# Substitutions in an antibody Fv against a DUF7661 protein

The target was a DUF7661 domain-containing protein from Gammaproteobacteria, possibly a single domain of it.

Target sequence: MKFDIYGRKILEVVRSNGEWLALYPGSGGTKRKAEDIVIPEHLSEDELEEYIADVFHEWATPERSEVRRV

Starting Fv: VH: QVQLQESGPGLVKPSETLSLTCTVSGGSIRFFSKSWVRQPPGKGLEWIGYIDYNGKTDYNPSLKSRLTISVDMSKSQFSLTLSSATAADTAVYYCARETPLYGSGGLAYWGQGTLVTVSS VL: DIVMTQSPLSLPVTPGEPASISCRSSQSLLNSRGYSALAWYLQKPGQSPQLLIYLASKRASGVPDRFSGSGSGTDFTLKISRVEAEDVGVYYCMQYLQTPYTFGQGTRLEIK

Here is the predicted structure of the unmutated complex.
Amino acid sequence: MKFDIYGRKILEVVRSNGEWLALYPGSGGTKRKAEDIVIPEHLSEDELEEYIADVFHEWATPERSEVRRV
Amino acid sequence: QVQLQESGPGLVKPSETLSLTCTVSGGSIRFFSKSWVRQPPGKGLEWIGYIDYNGKTDYNPSLKSRLTISVDMSKSQFSLTLSSATAADTAVYYCARETPLYGSGGLAYWGQGTLVTVSS
Amino acid sequence: DIVMTQSPLSLPVTPGEPASISCRSSQSLLNSRGYSALAWYLQKPGQSPQLLIYLASKRASGVPDRFSGSGSGTDFTLKISRVEAEDVGVYYCMQYLQTPYTFGQGTRLEIK
């Protein structure tokens, strides 16, 4: 799953070993662990968008006010 | 931006219940622990307790027997009650929410504070 | 309870000079992710506490880079590289590794 966070970054979220793994995609297909977010393992897939929106809420602007799946 | 605002009576009689509400705007009330902190006039800060995502509470042992923290999701509010108030409960009361970044529990967002005086 | 001890309790400074505040915990604040669960706050006169530093060394949003935090485990330092008039107030450290969360006694920073 990929999320566009207020138009600033794309976050990839993968379910792995009973945990949520958050990644920032790099150029050339490389990926790195997103250190700035920890997604609780008990969150359902349906809760991820709202959770991500709240974690990064300071990135929102009037023109870019949403977190969206892409 | 996340904003917090305390409300409630500024004067409480001894032996009565101190009751405060914090209204959260500009962010979700759901996912992060929400705390109460108090400061007696001219003194330091004391953490009172929190309520987490699951409605689980954890209270300062010094207050635990008299303390309730609850949340009302529909109003975007969380509340504090402290029964059997005494003069020692006179303080500025703050509500606060943790920083969401790096999985931290540090308190990033604070209300402006409200003075509660316990006096006859 | 984890006891937090600050020094000095009173810190008169000359504007433009550096300042340093120490905080010591009665036990290690390292969490399972290898971060120290230690925050620094400034309470300006008549205001609520403002988060300056979290996880011992990370600056909160909007905090000037003249503020820096260092230390790990039990010994922590807040530094102000050049004190400005707006920096006056009481500085608190707080541990949030385990409940009850506990604060240091506070350090009153004043312009002399």
């Amino acid at each position: 799953m990929k999320f566009d966070i207020y138009g600033r970054k794309i976050l990839e979220v993968v379910r792995s070993n009973g945990e949520w793994l958050a990644l920032y995609p790099g150029s050339g297909g490389t990926k790195r662990k997103a250190e700035d977010i920890v997604i609780p393992e008990h969150l359902s897939e349906d809760e991820l968008e709202e959770y991500i929106a709240d974690v990064f809420h300071e990135w929102a602007t009037p023109e870019r006010s949403e977190v969206r799946r892409v | 931006q996340v904003q917090l605002q305390e409300s409630g009576p500024g004067l409480v009689k001894p032996s009565e219940t101190l009751s405060l509400t914090c209204t959260v705007s500009g962010g979700s009330i759901r996912f992060f622990s929400k705390s109460w902190v108090r400061q007696p006039p001219g003194k330091g800060l004391e953490w009172i307790g929190y309520i987490d995502y699951n409605g689980k509470t954890d209270y300062n042992p010094s207050l635990k027997s008299r303390l309730t923290i609850s949340v009302d999701m529909s109003k975007s509010q969380f509340s504090l009650t402290l029964s059997s108030a005494t003069a020692a409960d006179t303080a500025v009361y703050y509500c606060a929410r943790e920083t969401p970044l790096y999985g931290s529990g540090g308190l990033a967002y604070w209300g402006q504070g409200t003075l509660v005086t316990v006096s006859s | 309870d984890i006891v937090m001890t600050q020094s000095p309790l009173s810190l008169p400074v000359t504007p433009g000079e550096p300042a340093s505040i120490s905080c010591r915990s009665s036990q290690s604040l390292l969490n399972s992710r290898g971060y120290s669960a230690l925050a620094w706050y400034l309470q300006k006169p008549g205001q609520s506490p403002q988060l300056l530093i979290y996880l011992a060394s990370k600056r909160a949003s909007g905090v000037p880079d003249r503020f820096s935090g260092s230390g790990s485990g039990t010994d922590f330092t807040l530094k102000i590289s050049r004190v400005e008039a707006e920096d006056v107030g009481v500085y608190y450290c707080m541990q949030y590794l385990q409940t009850p969360y506990t604060f240091g006694q506070g350090t009153r920073l004043e312009i002399k």

The site combined loop residues Glu35 to Val38 and Leu43 with a helical surface between Glu47 and Trp59, where acidic and hydrophobic side chains lay together. Antibody residues carry H: or L: for the heavy or light chain, each numbered sequentially; target residues have no prefix. All structures and binding changes were computed, not measured. Each mutant was built on and compared with the template, the best design up to that point.

## H:P100L

Mutant H:P100L behaved as an improved binder in the predictions and became the template. In CDR-H3, leucine packed against Val55 as proline had, while H:Phe32 lost Tyr51 and Val55, and H:Arg97 lost its salt bridge to Asp54. Leucine may fit this hydrophobic patch better, though the contacts alone did not explain the gain.

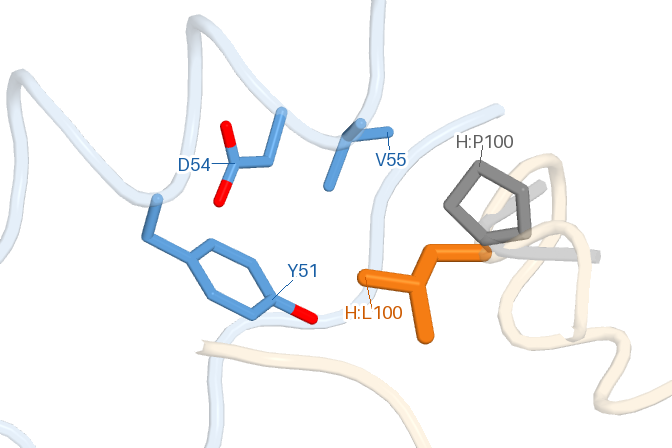
H:P100L near Tyr51, Asp54 and Val55, with the old side chain gray, the new one orange and target residues blue. Dashes in these pictures mark polar contacts in a single prediction; the text counts only contacts that most of the models share.

## H:T99N

With H:T99N, predicted affinity was lowered, and the template stayed. Threonine had no steady contact, whereas asparagine hydrogen-bonded to the Val55 backbone. CDR-H1 gained contacts, but H:Leu100 left Val55, and hydrogen bonds from H:Tyr109 to Glu58 and L:Arg33 to the Glu35 backbone disappeared. Those losses apparently outweighed the gains.

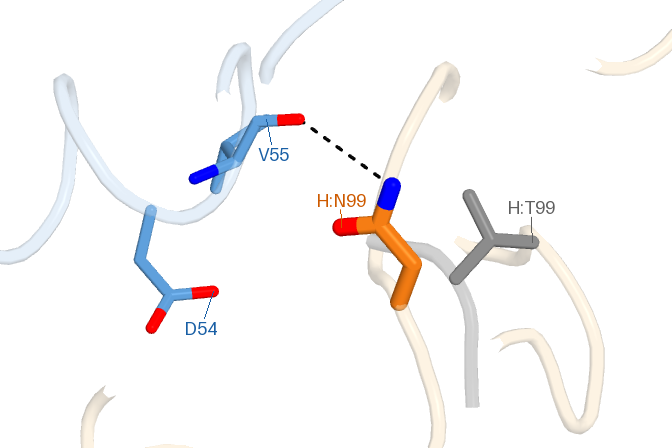
H:T99N beside Asp54 and Val55.

## H:G27I, H:T99N and H:L101I

When H:G27I, H:T99N and H:L101I were combined, computed affinity increased, and all three entered the template. In CDR-H1, H:Ile27 packed on Asp54 and His57 where glycine had made no steady contact. H:Asn99 only grazed the helix, H:Ile101 kept leucine's contact with Phe56, and the H:Arg97 salt bridge returned. The added packing may have helped, but no substitution could be credited separately.

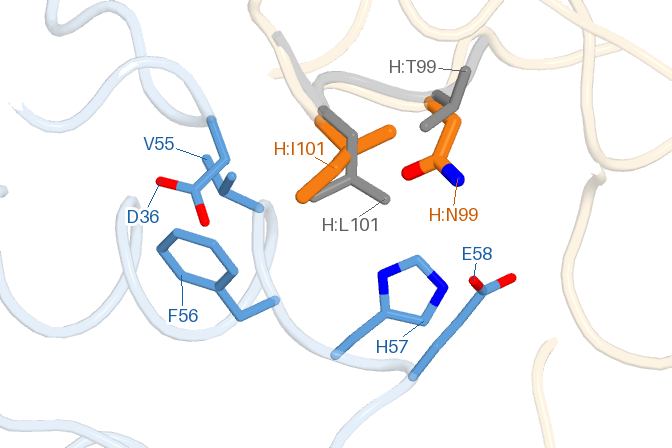
H:L101I and H:T99N with Asp36, Val55, Phe56, His57 and Glu58.

## H:G105T

H:G105T gave a better predicted binder and was carried forward. Neither glycine nor threonine steadily touched the target. H:Ile101 gained Asp36, while H:Tyr53 lost a hydrogen bond to His42 and H:Leu100 left Asp54. The effect was presumably indirect, perhaps through a less flexible CDR-H3.

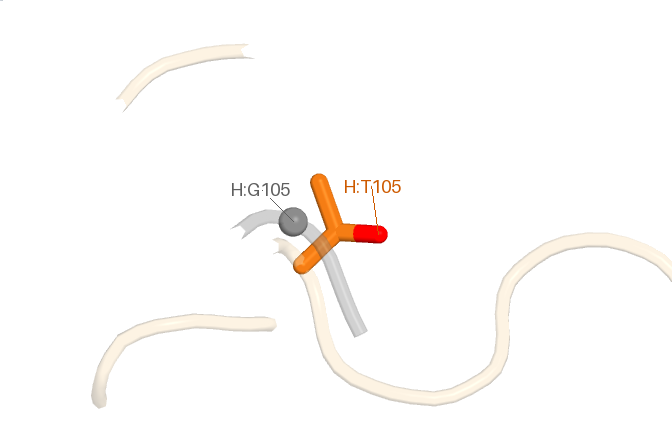
H:G105T, with no target residue near enough to draw.

## H:Y53F, H:L100V and L:Y35F

Relative to the template, H:Y53F with H:L100V and L:Y35F sharply lowered modelled affinity, so none was kept. In CDR-H2, H:Phe53 retained Pro40 and added His42. The shorter H:Val100 barely reached Tyr51 and Val55, where leucine had packed, and removing the L:Tyr35 hydroxyl removed its hydrogen bond to Glu35. Either loss could have mattered.

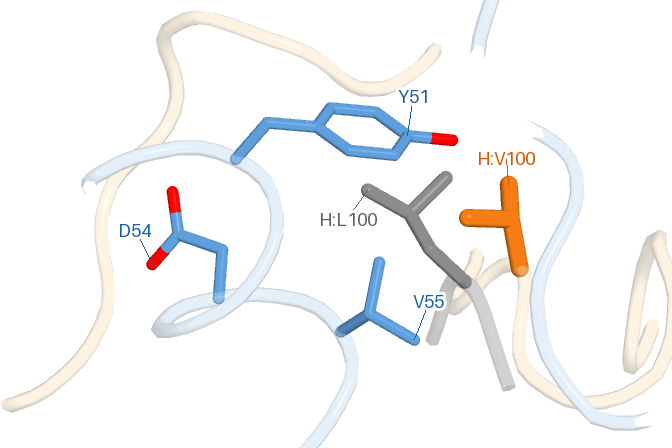
H:L100V near Tyr51, Asp54 and Val55.

## H:Y53K

With H:Y53K, affinity was expected to fall steeply, and the mutant was dropped. Tyrosine had packed on Pro40; with lysine, the complex could not be modelled confidently. A flexible, charged chain was probably a poor replacement for a ring lying against proline.

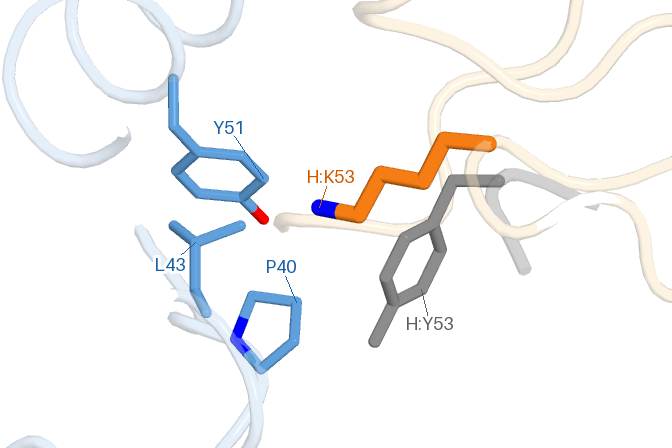
H:Y53K laid onto the template's pose, near Pro40, Leu43 and Tyr51.

## H:S28D, H:Y53R and H:I101V

The mutant carrying H:S28D, H:Y53R and H:I101V behaved as a severely compromised binder in the model and was discarded. No reliable pose emerged. Aspartate near Glu50 and Asp54 could have been repelled, arginine replaced the ring on Pro40, and valine shortened the side chain packing on Asp36 and Phe56. Their effects could not be separated.

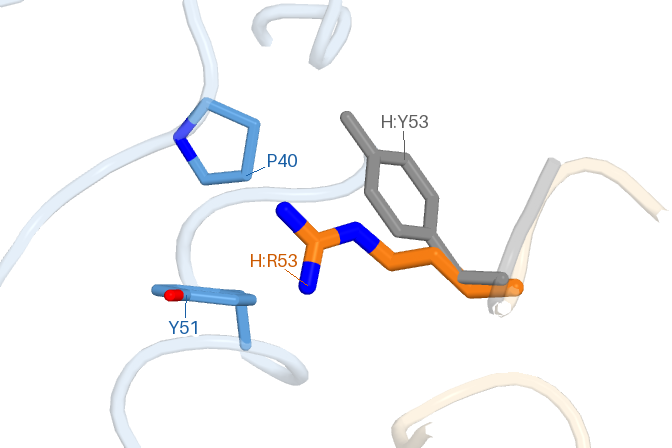
H:Y53R laid onto the template's pose, near Pro40 and Tyr51.

## H:R30K

For H:R30K, predicted affinity was neither clearly raised nor lowered, and arginine stayed. Arginine had formed a salt bridge with Glu47; lysine bridged both Glu47 and Glu50. Either positive side chain seemed to suit this acidic spot.

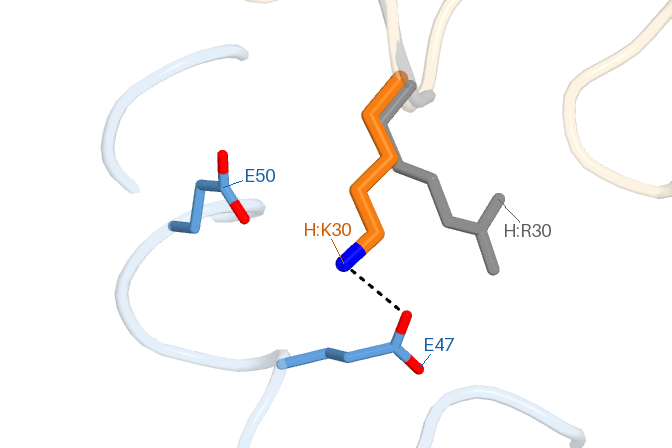
H:R30K facing Glu47 and Glu50.

## H:F31P

On making H:F31P, computed affinity decreased greatly, and the template stood. Phenylalanine had packed against Leu43, Glu47, Glu50 and Tyr51, while the proline mutant had no dependable pose. Proline probably could not fill that space and may also have distorted CDR-H1.

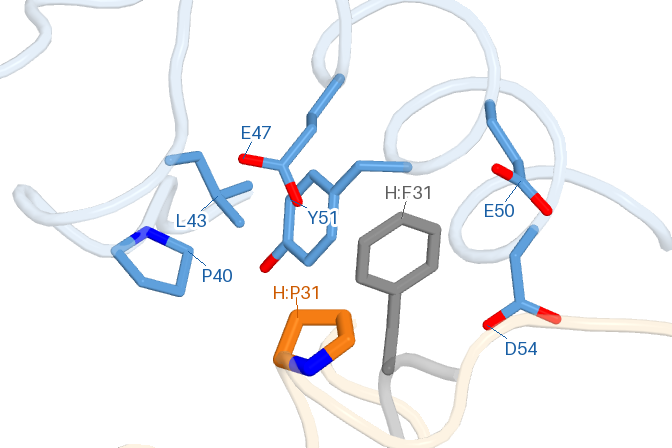
H:F31P among Pro40, Leu43, Glu47, Glu50, Tyr51 and Asp54.

## H:R97K

Mutant H:R97K was predicted to be an improved binder and became the template. Arginine's salt bridge with Asp54 was lost, and lysine only brushed His57. H:Phe31 exchanged Glu47 for Asp54 and H:Asn99 gained a hydrogen bond to Glu58, while H:Ile101 left Asp36 and H:Tyr109 lost its bond to His57. The slimmer lysine may have let its neighbours settle more favorably.

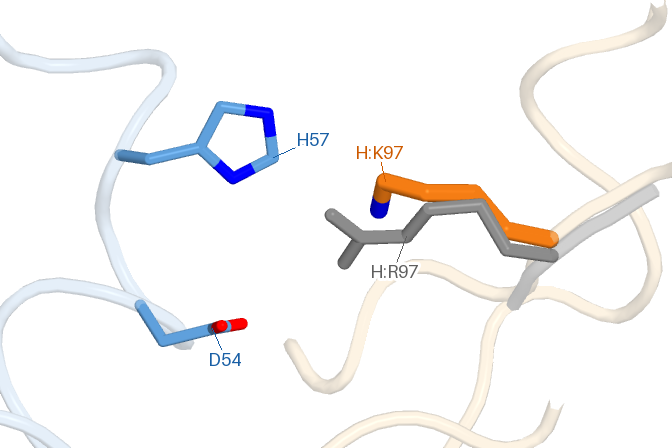
H:R97K near Asp54 and His57.

## H:Y102R

Against the new template, H:Y102R greatly lowered predicted affinity and was not retained. Tyrosine had packed on Glu35 and Asp36, with a backbone-to-backbone hydrogen bond to Asp36. Arginine yielded no trustworthy pose, suggesting that opposite charge could not replace the ring's packing.

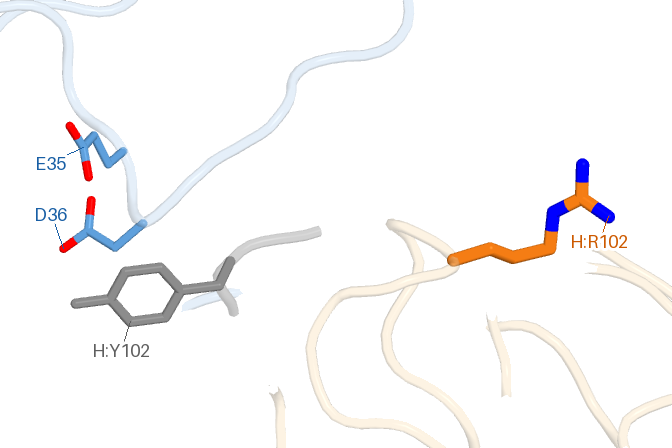
H:Y102R laid onto the template's pose, beside Glu35 and Asp36.

## H:Y102T

With H:Y102T, affinity was expected to drop sharply, so tyrosine stayed. Threonine held none of tyrosine's contacts, and L:Tyr35 also lost its hydrogen bond to Glu35. The small side chain probably left this target loop unsupported.

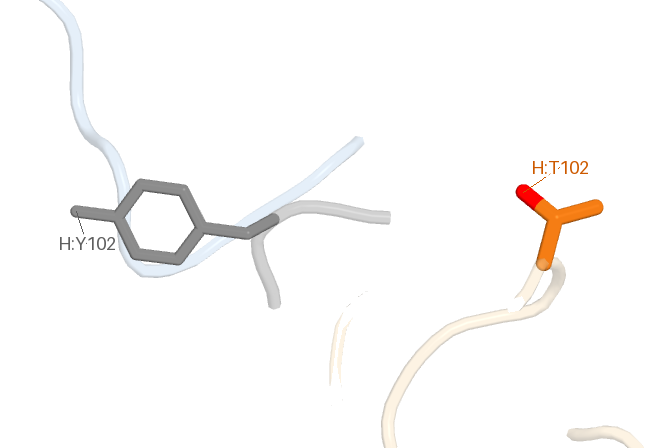
H:Y102T with the template laid onto the mutant's pose and no target residue near enough to draw.

## H:F32W

H:F32W behaved much like the template in the predictions and was not adopted. Both rings only skimmed Asp54, though H:Ile101 regained Asp36. There appeared to be room for a larger aromatic, but little to gain.

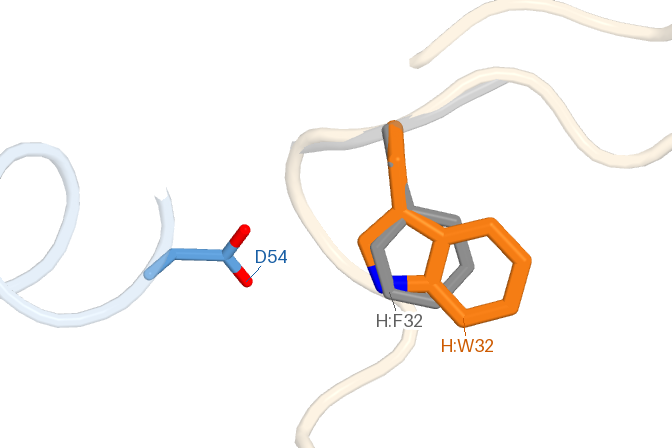
H:F32W near Asp54.

## H:F32K

For H:F32K, modelled affinity was much reduced, and phenylalanine remained. Despite nearby Asp54, lysine produced no confident complex. Since phenylalanine hardly touched the target and tryptophan was tolerated, an aromatic here may have supported the antibody's own loops.

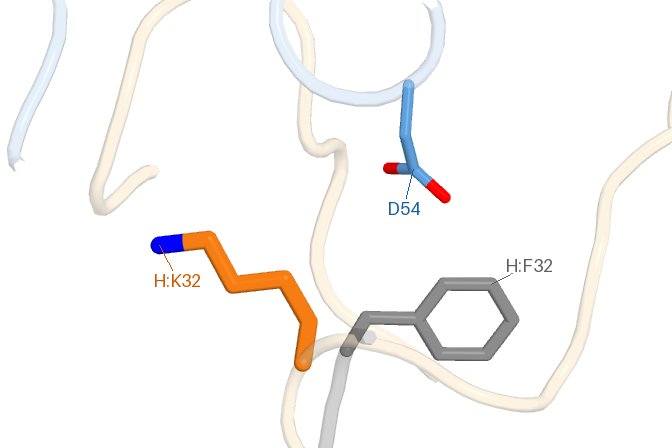
H:F32K laid onto the template's pose, near Asp54.

## H:L100R

With H:L100R, predicted affinity fell steeply, and leucine was kept. Leucine had packed on Tyr51 and Val55; the arginine mutant could not be placed reliably. Burying a charge against this hydrophobic patch was probably costly.

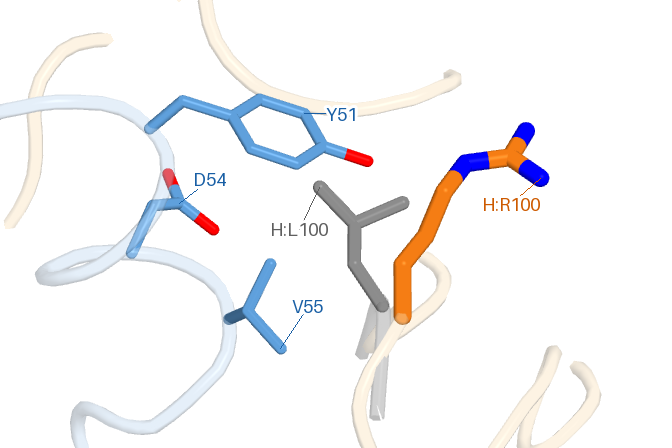
H:L100R laid onto the template's pose, beside Tyr51, Asp54 and Val55.

## H:Y102L

Mutant H:Y102L was a far weaker predicted binder and was set aside. Leucine preserved the packing and backbone bond with Asp36 but lost Glu35, as did L:Tyr35. Gains at H:Ile27, H:Ser28 and H:Tyr53 did not compensate. Together with arginine and threonine, this suggested that the loop needed tyrosine's broad ring.

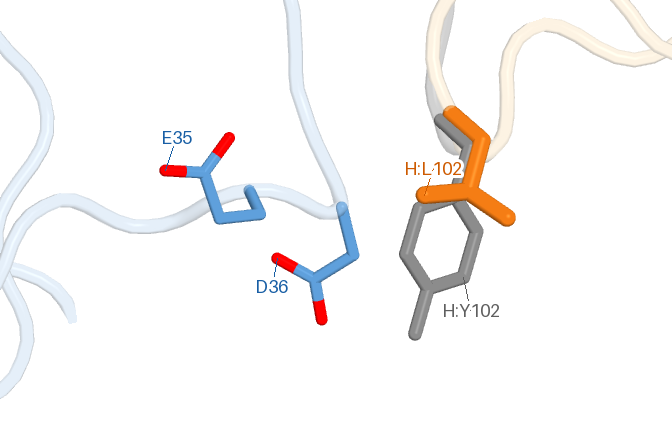
H:Y102L beside Glu35 and Asp36.

## H:F31D

Relative to the template, H:F31D lowered computed affinity drastically and was rejected. Phenylalanine had packed on Leu43, Glu50, Tyr51 and Asp54; aspartate gave no credible pose. As with proline, the ring was gone, and the added negative charge probably repelled the nearby acids.

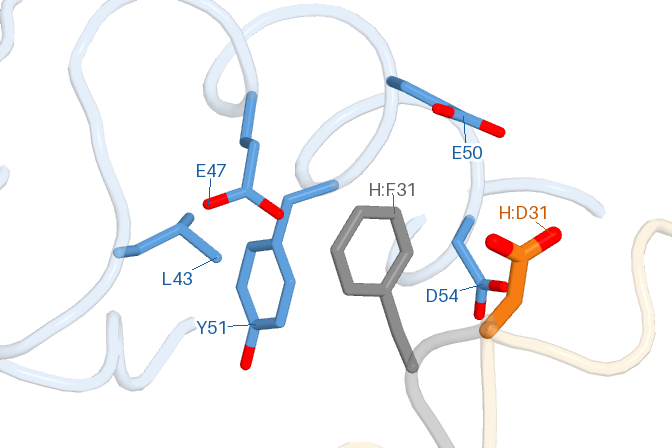
H:F31D laid onto the template's pose, among Leu43, Glu47, Glu50, Tyr51 and Asp54.

## H:R30Y

With H:R30Y, affinity was predicted to decrease greatly, and the template was unchanged. Arginine had formed salt bridges with Glu47 and Glu50, whereas tyrosine left the pose uncertain. Given that lysine was tolerated, positive charge was the likely requirement.

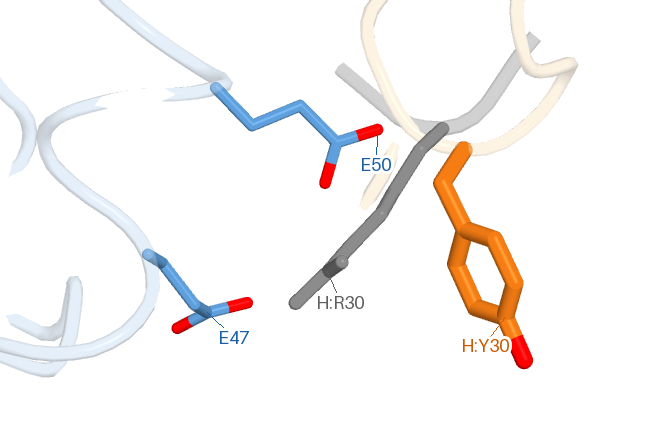
H:R30Y laid onto the template's pose, facing Glu47 and Glu50.

## The best design and what the target favored

The best design carried H:G27I, H:R97K, H:T99N, H:P100L, H:L101I and H:G105T. It was predicted to bind far better than the starting Fv, with a confidently modelled interface.

Final Fv: VH: QVQLQESGPGLVKPSETLSLTCTVSGISIRFFSKSWVRQPPGKGLEWIGYIDYNGKTDYNPSLKSRLTISVDMSKSQFSLTLSSATAADTAVYYCAKENLIYGSTGLAYWGQGTLVTVSS VL: DIVMTQSPLSLPVTPGEPASISCRSSQSLLNSRGYSALAWYLQKPGQSPQLLIYLASKRASGVPDRFSGSGSGTDFTLKISRVEAEDVGVYYCMQYLQTPYTFGQGTRLEIK

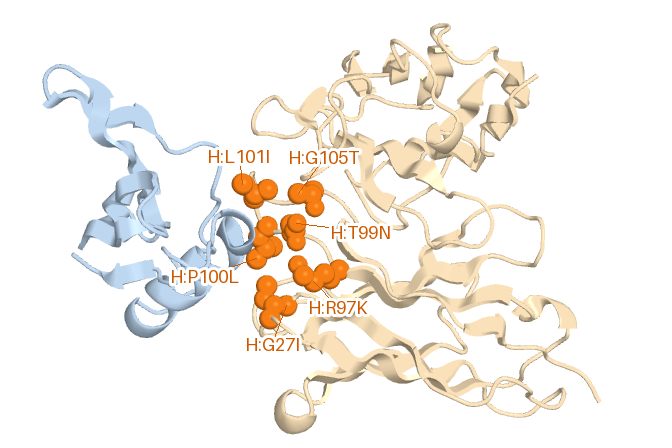
The final complex, with the target pale blue, the antibody pale orange and side chains differing from the start as orange spheres.

The predictions favored a positive residue at H:30 facing Glu47 and Glu50, phenylalanine at H:31 against Leu43 and Tyr51, and leucine at H:100 on Tyr51 and Val55. They also favored tyrosine at H:102 along Glu35 and Asp36, tyrosine at H:53 near Leu43 and Glu47, and an aromatic at H:32. Lysine at H:97 and threonine at H:105 seemed to help indirectly.

Other contacts were not shown to help individually: H:Ile27 on His57, H:Ile101 on Phe56, L:Arg33 on Val38, and hydrogen bonds from H:Asn99 and H:Tyr109 to Glu58 and from L:Tyr35 to Glu35.

Although the site was acidic, the predictions argued against trading the rings or leucine at H:32, H:53, H:100 and H:102 for positive charges. They also disfavored proline or aspartate at H:31, smaller side chains at H:102, and losing the charge at H:30.